Student: The target is a DUF3850 domain-containing protein from Bacillota: MISVKGDDFKMAEHTRHKLKIKEDFANAIITGDKNFEIRKNDRGFQRGDLIEFVVVDDKGVAHHHEIDEYIYKINYVMNGYGLKNGYVVFGIEDVFK

The starting antibody Fv, numbered sequentially along each chain, is: VH: QVQLVQSGAEVKKPGSSVKVSCKASGGTISNSPVSWVRQAPGQGLEWMGWIYPIKGKTNYAQKFQGRVIITADESSNTAYMELNSLKSEDTAVYYCAKKNFYDYSSSNYVRIYAFQIWGQGTMVTVSS VL: DIVLTQTPLSLPVSLGDQASISCRSSQSVVDYNGFNRVHWYLQKPGQSPKLLIYKAEYRDSGVPDRFSGSGSGTDFTLKISRVEAEDLGVYFCSQKVVPSPVTFGAGTKLELK

Co-folded model of the target and the binder:
């Protein structure tokens, strides 16, 4: 099968969300150990939406991180199952994998 | 496979600026960071910074902060590196380079983290 | 910045020799998932660098199996089991451990005696 490359991807057709994240979670996403997020669904997260992470410290100050080199796509969204009202779990994958 | 082709050699006077281009073919410039690395004659390699064109995000090495501007034009599939206030020690070959995210020859697409794709280099000579 | 120290700076060889090049980092280059973020490049005269080994031990596609990399933490080695004429040039190690900037070793020139 043809691998996904940037020339087959149309970024302007998807909602792009910039999300703050703590370093430990960003590290886990880079390894692939963590491929999901739990978030208040205040932005209408949908399958196919794009995620850019910004690593922040405990004071909310942005720091450089390897995750700056990546963009992720939401591949699955669910709610219920013990989540607080208004929260979702969504899966993510590297857009250019 | 992505190939990177850079603009031709330049001769510059001290105090001037240079802008080197890096055009991608066989793939997009935009889908991963484009780094710039230079090599003074007979010397080692020095990383200058990168741009991730889709995000519009840049990251500059501290040594070049304030003197380097890295840009990209997605429509022409080209990245640019501009170095201002040139000095004789800026005489070097300037390379653009990209990493692949994954080793696609592996069954599990092992992450590389290294510069796999390099432009041919652009000699910039700064002399009075 | 993480300093990479290569030894030797010059390595004269005869074709068919085994060659060994060392790269030592000023601090650990192991990432949070245990990978060594050290890479090896070959630069032939008049050419751009070419990736040989990534993450200390993995050969890039198309790199002959006479090239091997090893090491962990701060000490890394590139070995060539039987040097061929096409292997001559300058070998650089490099690291890319976030948040540190990318750095390179000074190079090791592999040349004929």
């Amino acid at each position: 099968m043809i691998s996904v490359k940037g020339d087959d991807f149309k970024m302007a057709e998807h909602t792009r969300h910039k999300l703050k994240i703590k370093e430990d979670f960003a590290n886990a996403i880079i390894t692939g150990d963590k491929n999901f997020e739990i978030r208040k669904n205040d932005r209408g997260f949908q399958r196919g939406d794009l995620i850019e992470f910004v690593v922040v410290d405990d004071k909310g100050v942005a720091h450089h991180h390897e995750i700056d080199e990546y963009i992720y796509k939401i591949n699955y969204v669910m709610n219920g199952y013990g989540l607080k009202n208004g929260y979702v779990v969504f899966g993510i994958e590297d857009v250019f994998k | 496979q992505v190939q990177l082709v850079q603009s031709g050699a330049e001769v510059k006077k001290p105090g001037s600026s240079v802008k080197v281009s890096c055009k991608a073919s066989g793939g997009t410039i935009s889908n991963s960071p484009v780094s710039w690395v230079r090599q003074a004659p007979g010397q080692g390699l020095e990383w200058m910074g990168w741009i991730y064109p889709i995000k519009g995000k840049t990251n500059y090495a501290q040594k070049f902060q304030g003197r380097v501007i890295i840009t990209a034009d997605e429509s022409s599939n080209t990245a640019y590196m501009e170095l201002n206030s040139l000095k004789s020690e800026d005489t070097a070959v300037y390379y653009c380079a990209k990493k692949n995210f994954y080793d696609y020859s592996s069954s599990n697409y092992v992450r590389i983290y290294a510069f796999q794709i390099w432009g041919q280099g652009t000699m910039v000579t700064v002399s009075s | 910045d993480i300093v990479l120290t290569q030894t030797p700076l010059s390595l004269p060889v005869s074709l068919g020799d085994q060659a060994s090049i060392s790269c030592r980092s000023s601090q650990s280059v192991v990432d949070y998932n245990g990978f060594n973020r050290v890479h090896w490049y070959l630069q032939k005269p008049g050419q751009s660098p070419k990736l040989l080994i990534y993450k200390a031990e993995y050969r890039d596609s198309g790199v002959p199996d006479r090239f091997s990399g090893s090491g962990s933490g701060t000490d890394f080695t590139l070995k060539i089991s039987r040097v061929e004429a096409e292997d001559l040039g300058v070998y650089f190690c490099s690291q890319k451990v976030v948040p540190s900037p990318v750095t390179f070793g000074a190079g090791t020139k592999l040349e004929l005696k």

Tutor: All structures and binding outcomes here are computed predictions, not laboratory measurements.

Student: The first trial is heavy-chain N108Y, at a CDR-H3 position with no steady target contact. What happens?

Tutor: It ranks lower than the starting design. The variant has no reliable placement on the target, and the contacts don't explain why.

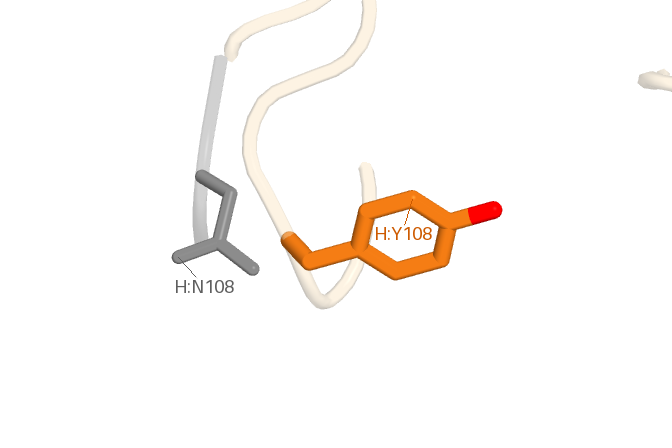
Heavy-chain N108Y on the earlier pose, with the old side chain gray and the new one orange; target residues, blue in close-ups, are too distant to appear. Each close-up shows one of several predicted models, with close polar atoms joined by dashes; the text goes by what most predictions agree on, which may be fewer bonds.

Student: What about heavy-chain P33Y+Y52L+Y113Q with light-chain N33S? In that order, the old residues touch target E69, the E69/Y70/I71 stretch, E66 and T31.

Tutor: The set is expected to reduce affinity. Its pose is uncertain, and no single change can be blamed.

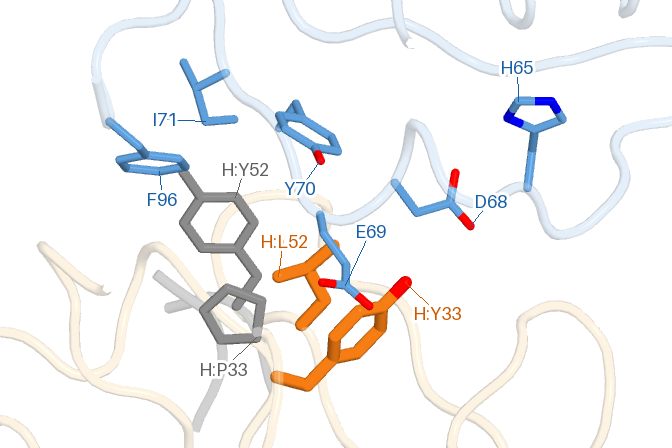
Heavy-chain Y52L+P33Y, with target residues including E69, Y70 and I71.

Student: And heavy-chain P33R? That CDR-H1 proline rests against target E69.

Tutor: This is predicted to impair binding, and no dependable pose emerges. Arginine could complement glutamate's charge, but the site may need proline's compactness or rigidity.

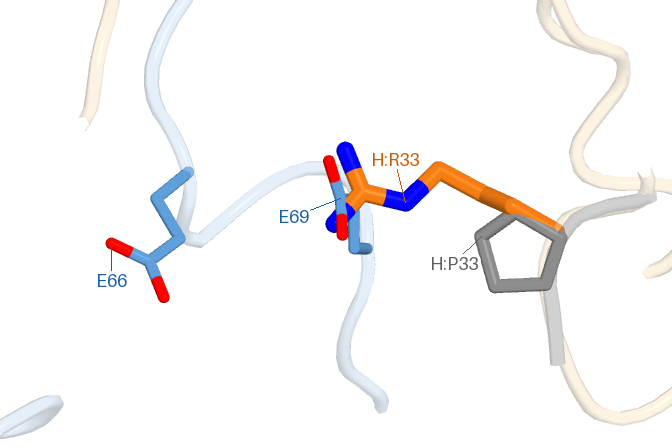
Heavy-chain P33R on the earlier pose, with target E66 and E69.

Student: Heavy-chain K57, in CDR-H2, lies against target D68. How does K57S fare?

Tutor: It ranks lower, leaving the starting design in place. The pose is unclear, but serine plausibly lacks the reach and positive charge that suit this aspartate.

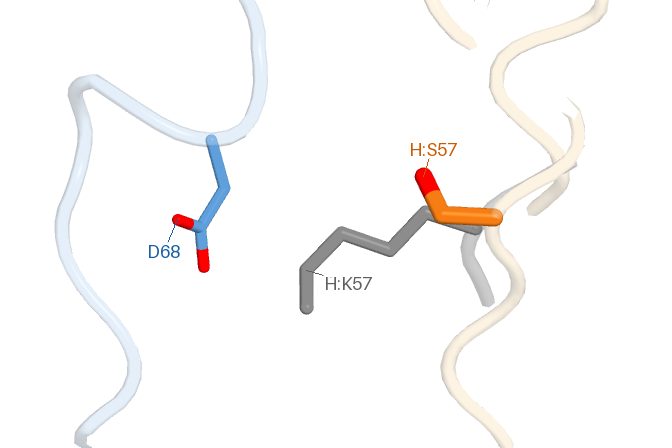
Heavy-chain K57S, with target D68.

Student: Next is heavy-chain N31F+Y52F+Y102M+R111M. N31 touches target F96, Y52 covers E69, Y70 and I71, Y102 hydrogen-bonds to D94 and touches K97, and R111 meets Y70.

Tutor: The set is expected to enhance affinity and becomes the best design so far. Heavy-chain F31 spreads over target I71, V95 and F96, F52 keeps the tyrosine's partners, and S32 gains contact with target F96. Neither methionine holds a steady contact, and heavy-chain I54 loses its packing and its backbone hydrogen bond to target R16. Better coverage of the nonpolar patch may outweigh those losses, though this trial cannot divide the credit.

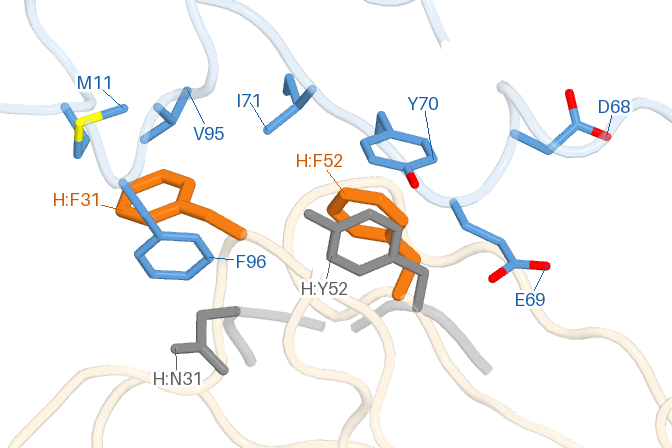
Heavy-chain Y52F+N31F, with target residues including E69, Y70, I71, V95 and F96.

Student: Heavy-chain I54 now only grazes target R16, L50 and I71. What does I54K do?

Tutor: It is predicted to impair binding severely. The lysine makes a backbone hydrogen bond to target R16 but also lies against that arginine, so repulsion between positive charges is the likely cost.

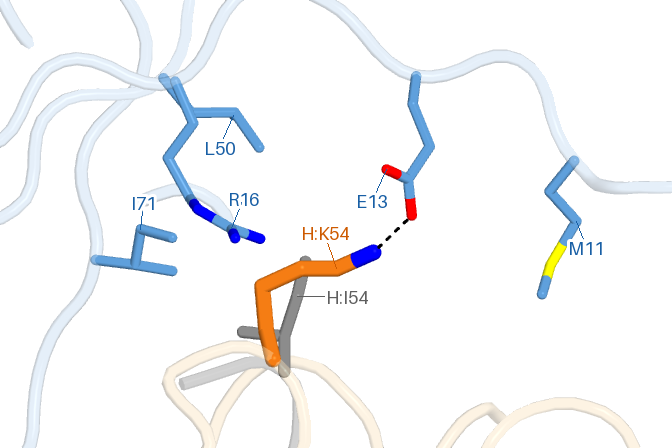
Heavy-chain I54K, with target residues including R16, L50 and I71.

Student: How about heavy-chain W50N, where the tryptophan sits against target E69?

Tutor: That ranks far lower, with no trustworthy pose. The broad ring probably supplies contact surface and support for neighboring loops that asparagine cannot.

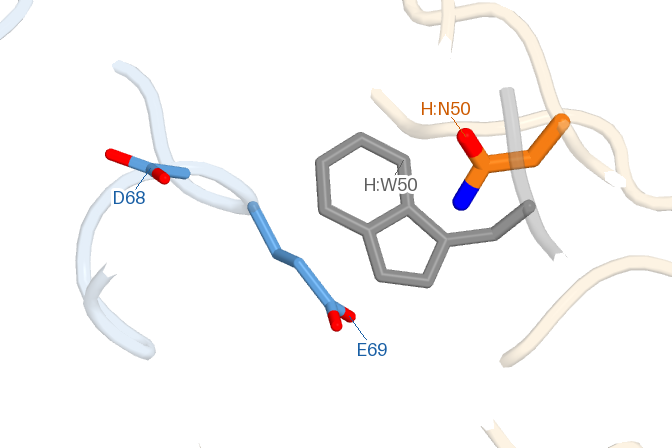
Heavy-chain W50N, with target D68 and E69.

Student: Heavy-chain S32 touches target F96. What comes of S32A?

Tutor: Predicted affinity is essentially unchanged, so serine stays. Alanine just brushes target F96, while heavy-chain I54 regains its backbone bond to target R16. The serine hydroxyl seems dispensable.

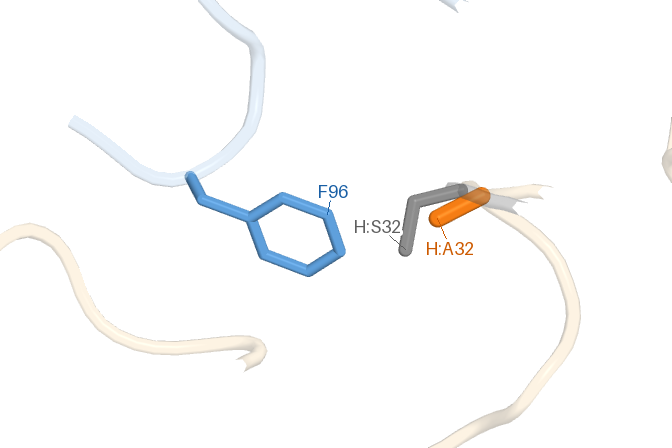
Heavy-chain S32A, with target F96.

Student: Consider heavy-chain F31V+S32G+K55R with light-chain Y32V. F31 covers target I71, V95 and F96, and S32 touches F96. K55 meets target E52 and hydrogen-bonds to the backbone of D68 and Y70, while light-chain Y32 touches target N27.

Tutor: Together they are expected to reduce affinity sharply. The binder has no convincing placement. Losing aromatic surface could matter, but the changes aren't separated here.

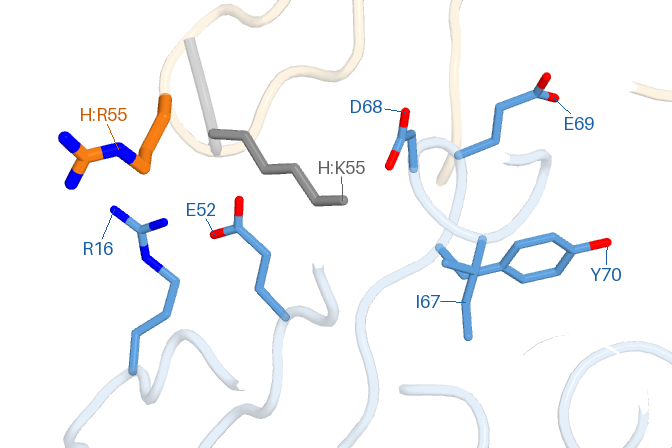
Heavy-chain K55R on the earlier pose, with target residues including E52, D68 and Y70.

Student: And heavy-chain S32N+K55G+Y104G with light-chain N33F? S32 and K55 have those same partners, Y104 skims target D94 and F96, and light-chain N33 touches target T31.

Tutor: This ranks far below the best design so far, and its pose is unresolved. Glycine cannot make lysine's side-chain hydrogen bonds, which is one possible cause among several.

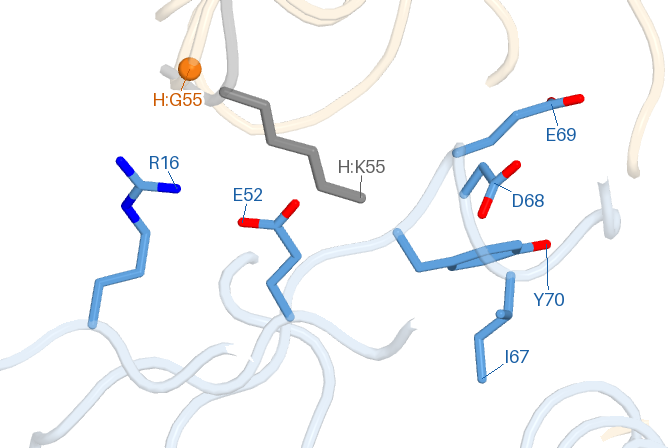
Heavy-chain K55G on the earlier pose, with target residues including E52, D68 and Y70.

Student: What about heavy-chain K55R alone, replacing the lysine that reaches target E52 and the D68 and Y70 backbone?

Tutor: It ranks about level, so lysine stays. Arginine forms a salt bridge with target E52 and hydrogen-bonds to the backbone of F53, I67, D68 and Y70. Either long, positive side chain appears to suit this site, and extra contacts need not improve predicted binding. K55R by itself therefore doesn't account for the earlier combination's drop.

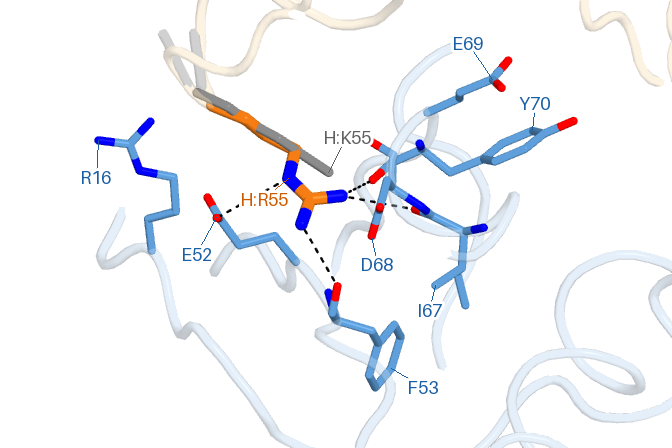
Heavy-chain K55R, with target residues including E52, F53, I67, D68 and Y70.

Student: Heavy-chain Y104 only skims target D94 and F96. How does Y104S do?

Tutor: Expected affinity hardly moves, and the change isn't kept. Serine makes no steady target contact, suggesting the ring contributes little in this design.

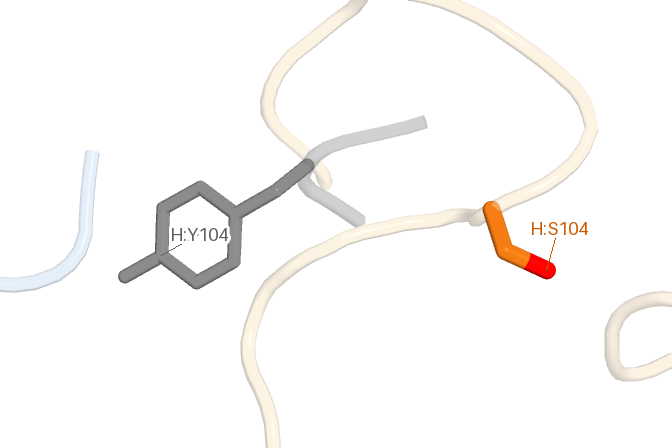
Heavy-chain Y104S, with the old binder laid onto the new pose and no target residue close enough to draw.

Student: What does heavy-chain P33H do to the design, given proline's contact with target E69?

Tutor: It is predicted to impair binding greatly, with no credible pose. Arginine, histidine and, in a combination, tyrosine all rank lower here, consistent with limited room or a need for proline's backbone constraint.

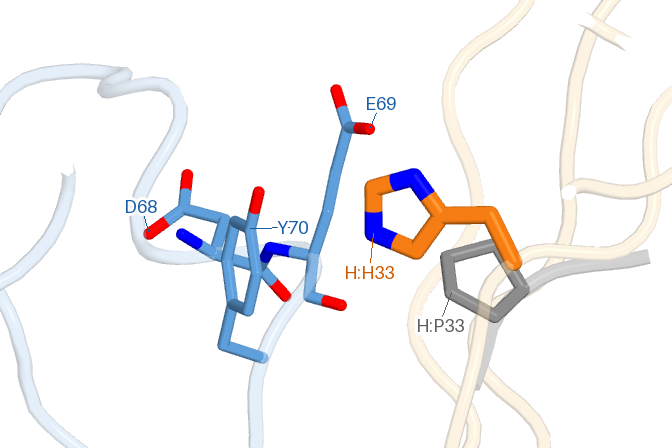
Heavy-chain P33H on the earlier pose, with target D68, E69 and Y70.

Student: Heavy-chain M111 has no steady partner on the target. What about M111R?

Tutor: It ranks higher and is carried forward. The restored arginine lies against target Y70 and forms a salt bridge with D94, while heavy-chain W50 picks up target D68. Charge pairing, which methionine cannot offer, probably explains the gain.

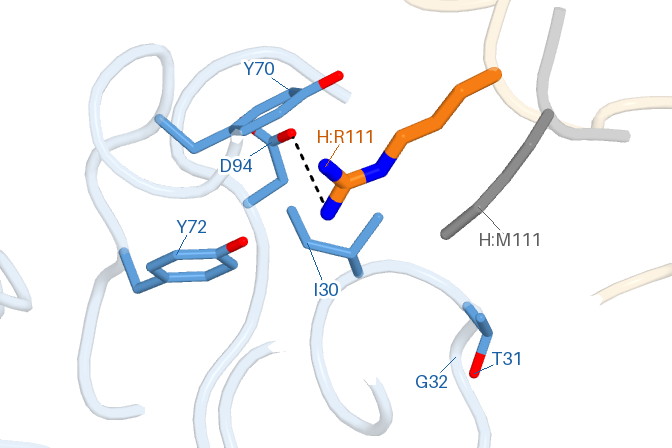
Heavy-chain M111R, with target residues including Y70 and D94.

Student: And heavy-chain F52Y? The phenylalanine covers target E69, Y70 and I71.

Tutor: That is expected to reduce affinity steeply, and the pose becomes uncertain. Only a hydroxyl is added, so it may crowd the site or be buried without a good partner. This suggests Y52F contributed to the earlier gain.

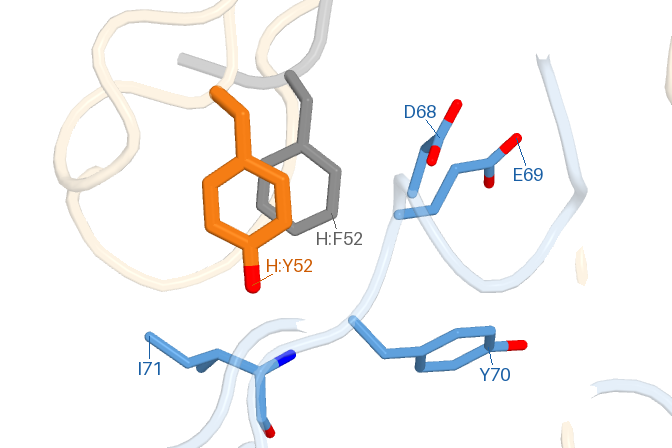
Heavy-chain F52Y, with target D68, E69, Y70 and I71.

Student: In the best design so far, heavy-chain Y104 has no steady target contact. What happens with Y104F?

Tutor: The ranking is much the same, so tyrosine remains. Phenylalanine finds no steady partner either, although light-chain Y32 gains a hydrogen bond to target E66. Position 104 again looks tolerant.

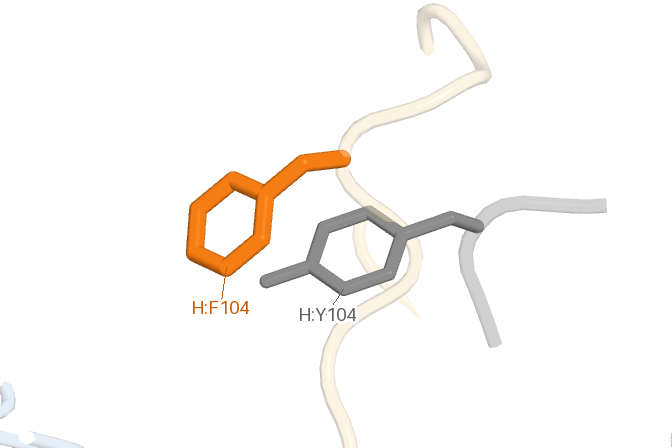
Heavy-chain Y104F, with the old binder laid onto the new pose and no target residue close enough to draw.

Student: Heavy-chain M102 now touches target K97. How does M102Y fare?

Tutor: It is predicted to improve binding and becomes the best design so far. Tyrosine hydrogen-bonds to target D94 and lies against D94, F96 and K97, while heavy-chain Y104 regains a hydrogen bond to the target F96 backbone. A ring with a hydroxyl seems well matched to this mixed polar and nonpolar surface.

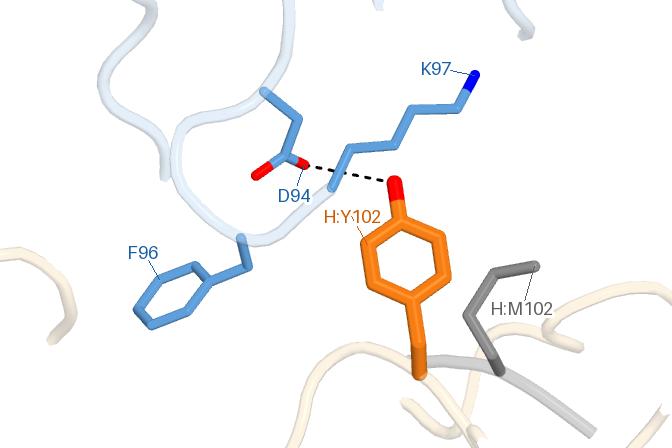
Heavy-chain M102Y, with target D94, F96 and K97.

Student: What about heavy-chain F31N+F52L+F101Y with light-chain V98S? F31 covers target I71, V95 and F96, F52 covers E69, Y70 and I71, F101 touches Y70 and F96, and light-chain V98 meets target H65 and E66.

Tutor: It ranks far lower and is dropped. New hydrogen bonds join heavy-chain N31 to the target V95 backbone, heavy-chain Y101 to target E69, and light-chain S98 to the target E66 backbone. However, heavy-chain N31 and L52 both miss target I71, N31 also misses F96, and light-chain K96 loses its salt bridge with target E69. Those losses probably outweigh the new bonds, though no change is isolated.

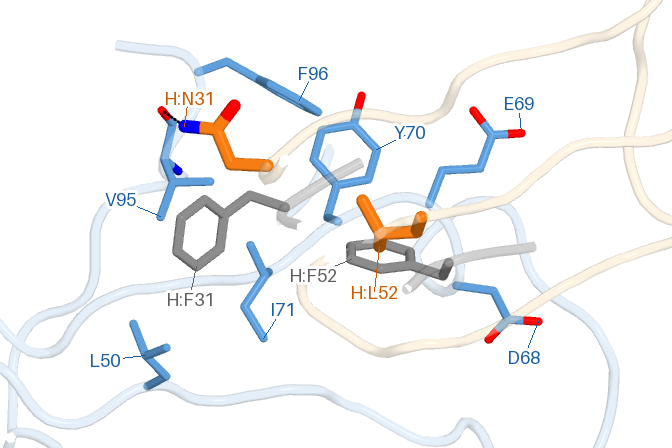
Heavy-chain F31N+F52L, with target residues including E69, Y70, I71, V95 and F96.

Student: Which design is best overall?

Tutor: The one left after M102Y, which differs from the start only by heavy-chain N31F+Y52F. It ranks far above the start, and its predicted interface is moderately confident.

Its sequence is: VH: QVQLVQSGAEVKKPGSSVKVSCKASGGTISFSPVSWVRQAPGQGLEWMGWIFPIKGKTNYAQKFQGRVIITADESSNTAYMELNSLKSEDTAVYYCAKKNFYDYSSSNYVRIYAFQIWGQGTMVTVSS VL: DIVLTQTPLSLPVSLGDQASISCRSSQSVVDYNGFNRVHWYLQKPGQSPKLLIYKAEYRDSGVPDRFSGSGSGTDFTLKISRVEAEDLGVYFCSQKVVPSPVTFGAGTKLELK

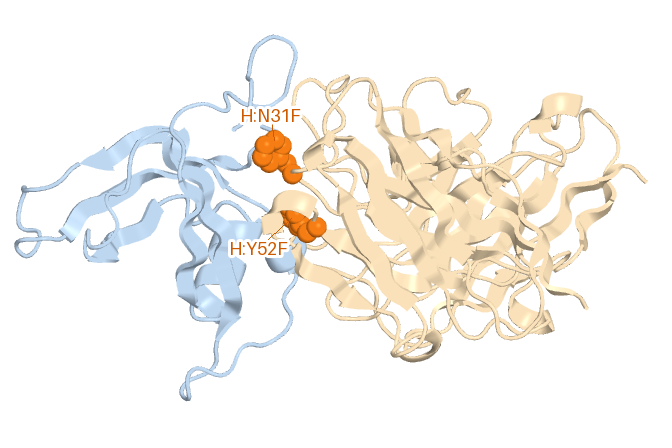
The final complex, with the target pale blue, the binder pale orange and side chains that differ from the start as orange spheres.

Student: So what does this target want from a binder?

Tutor: The predictions favor aromatic cover over target Y70, I71, V95 and F96, supplied by heavy-chain F31, F52 and F101. The evidence is clearest for F52, since the other two are never varied alone. At target D94, they favor heavy-chain R111 for a salt bridge and Y102 for a hydrogen bond and ring contact.

Positive side chains suit the other acidic sites: heavy-chain lysine or arginine at 55 by target E52, and K57 by D68. Heavy-chain K99 and light-chain K96 pair with target E69, and light-chain R37 with E66, though none of these is varied. Heavy-chain P33 and W50 are worth keeping beside target E69, while heavy-chain 104 looks tolerant.

On the heavy chain, the predictions argue against bulk at 33, tyrosine at 52 or 108, a positive charge at 54 beside target R16, and shrinking W50 or K57. They also caution against trading nonpolar coverage for extra hydrogen bonds.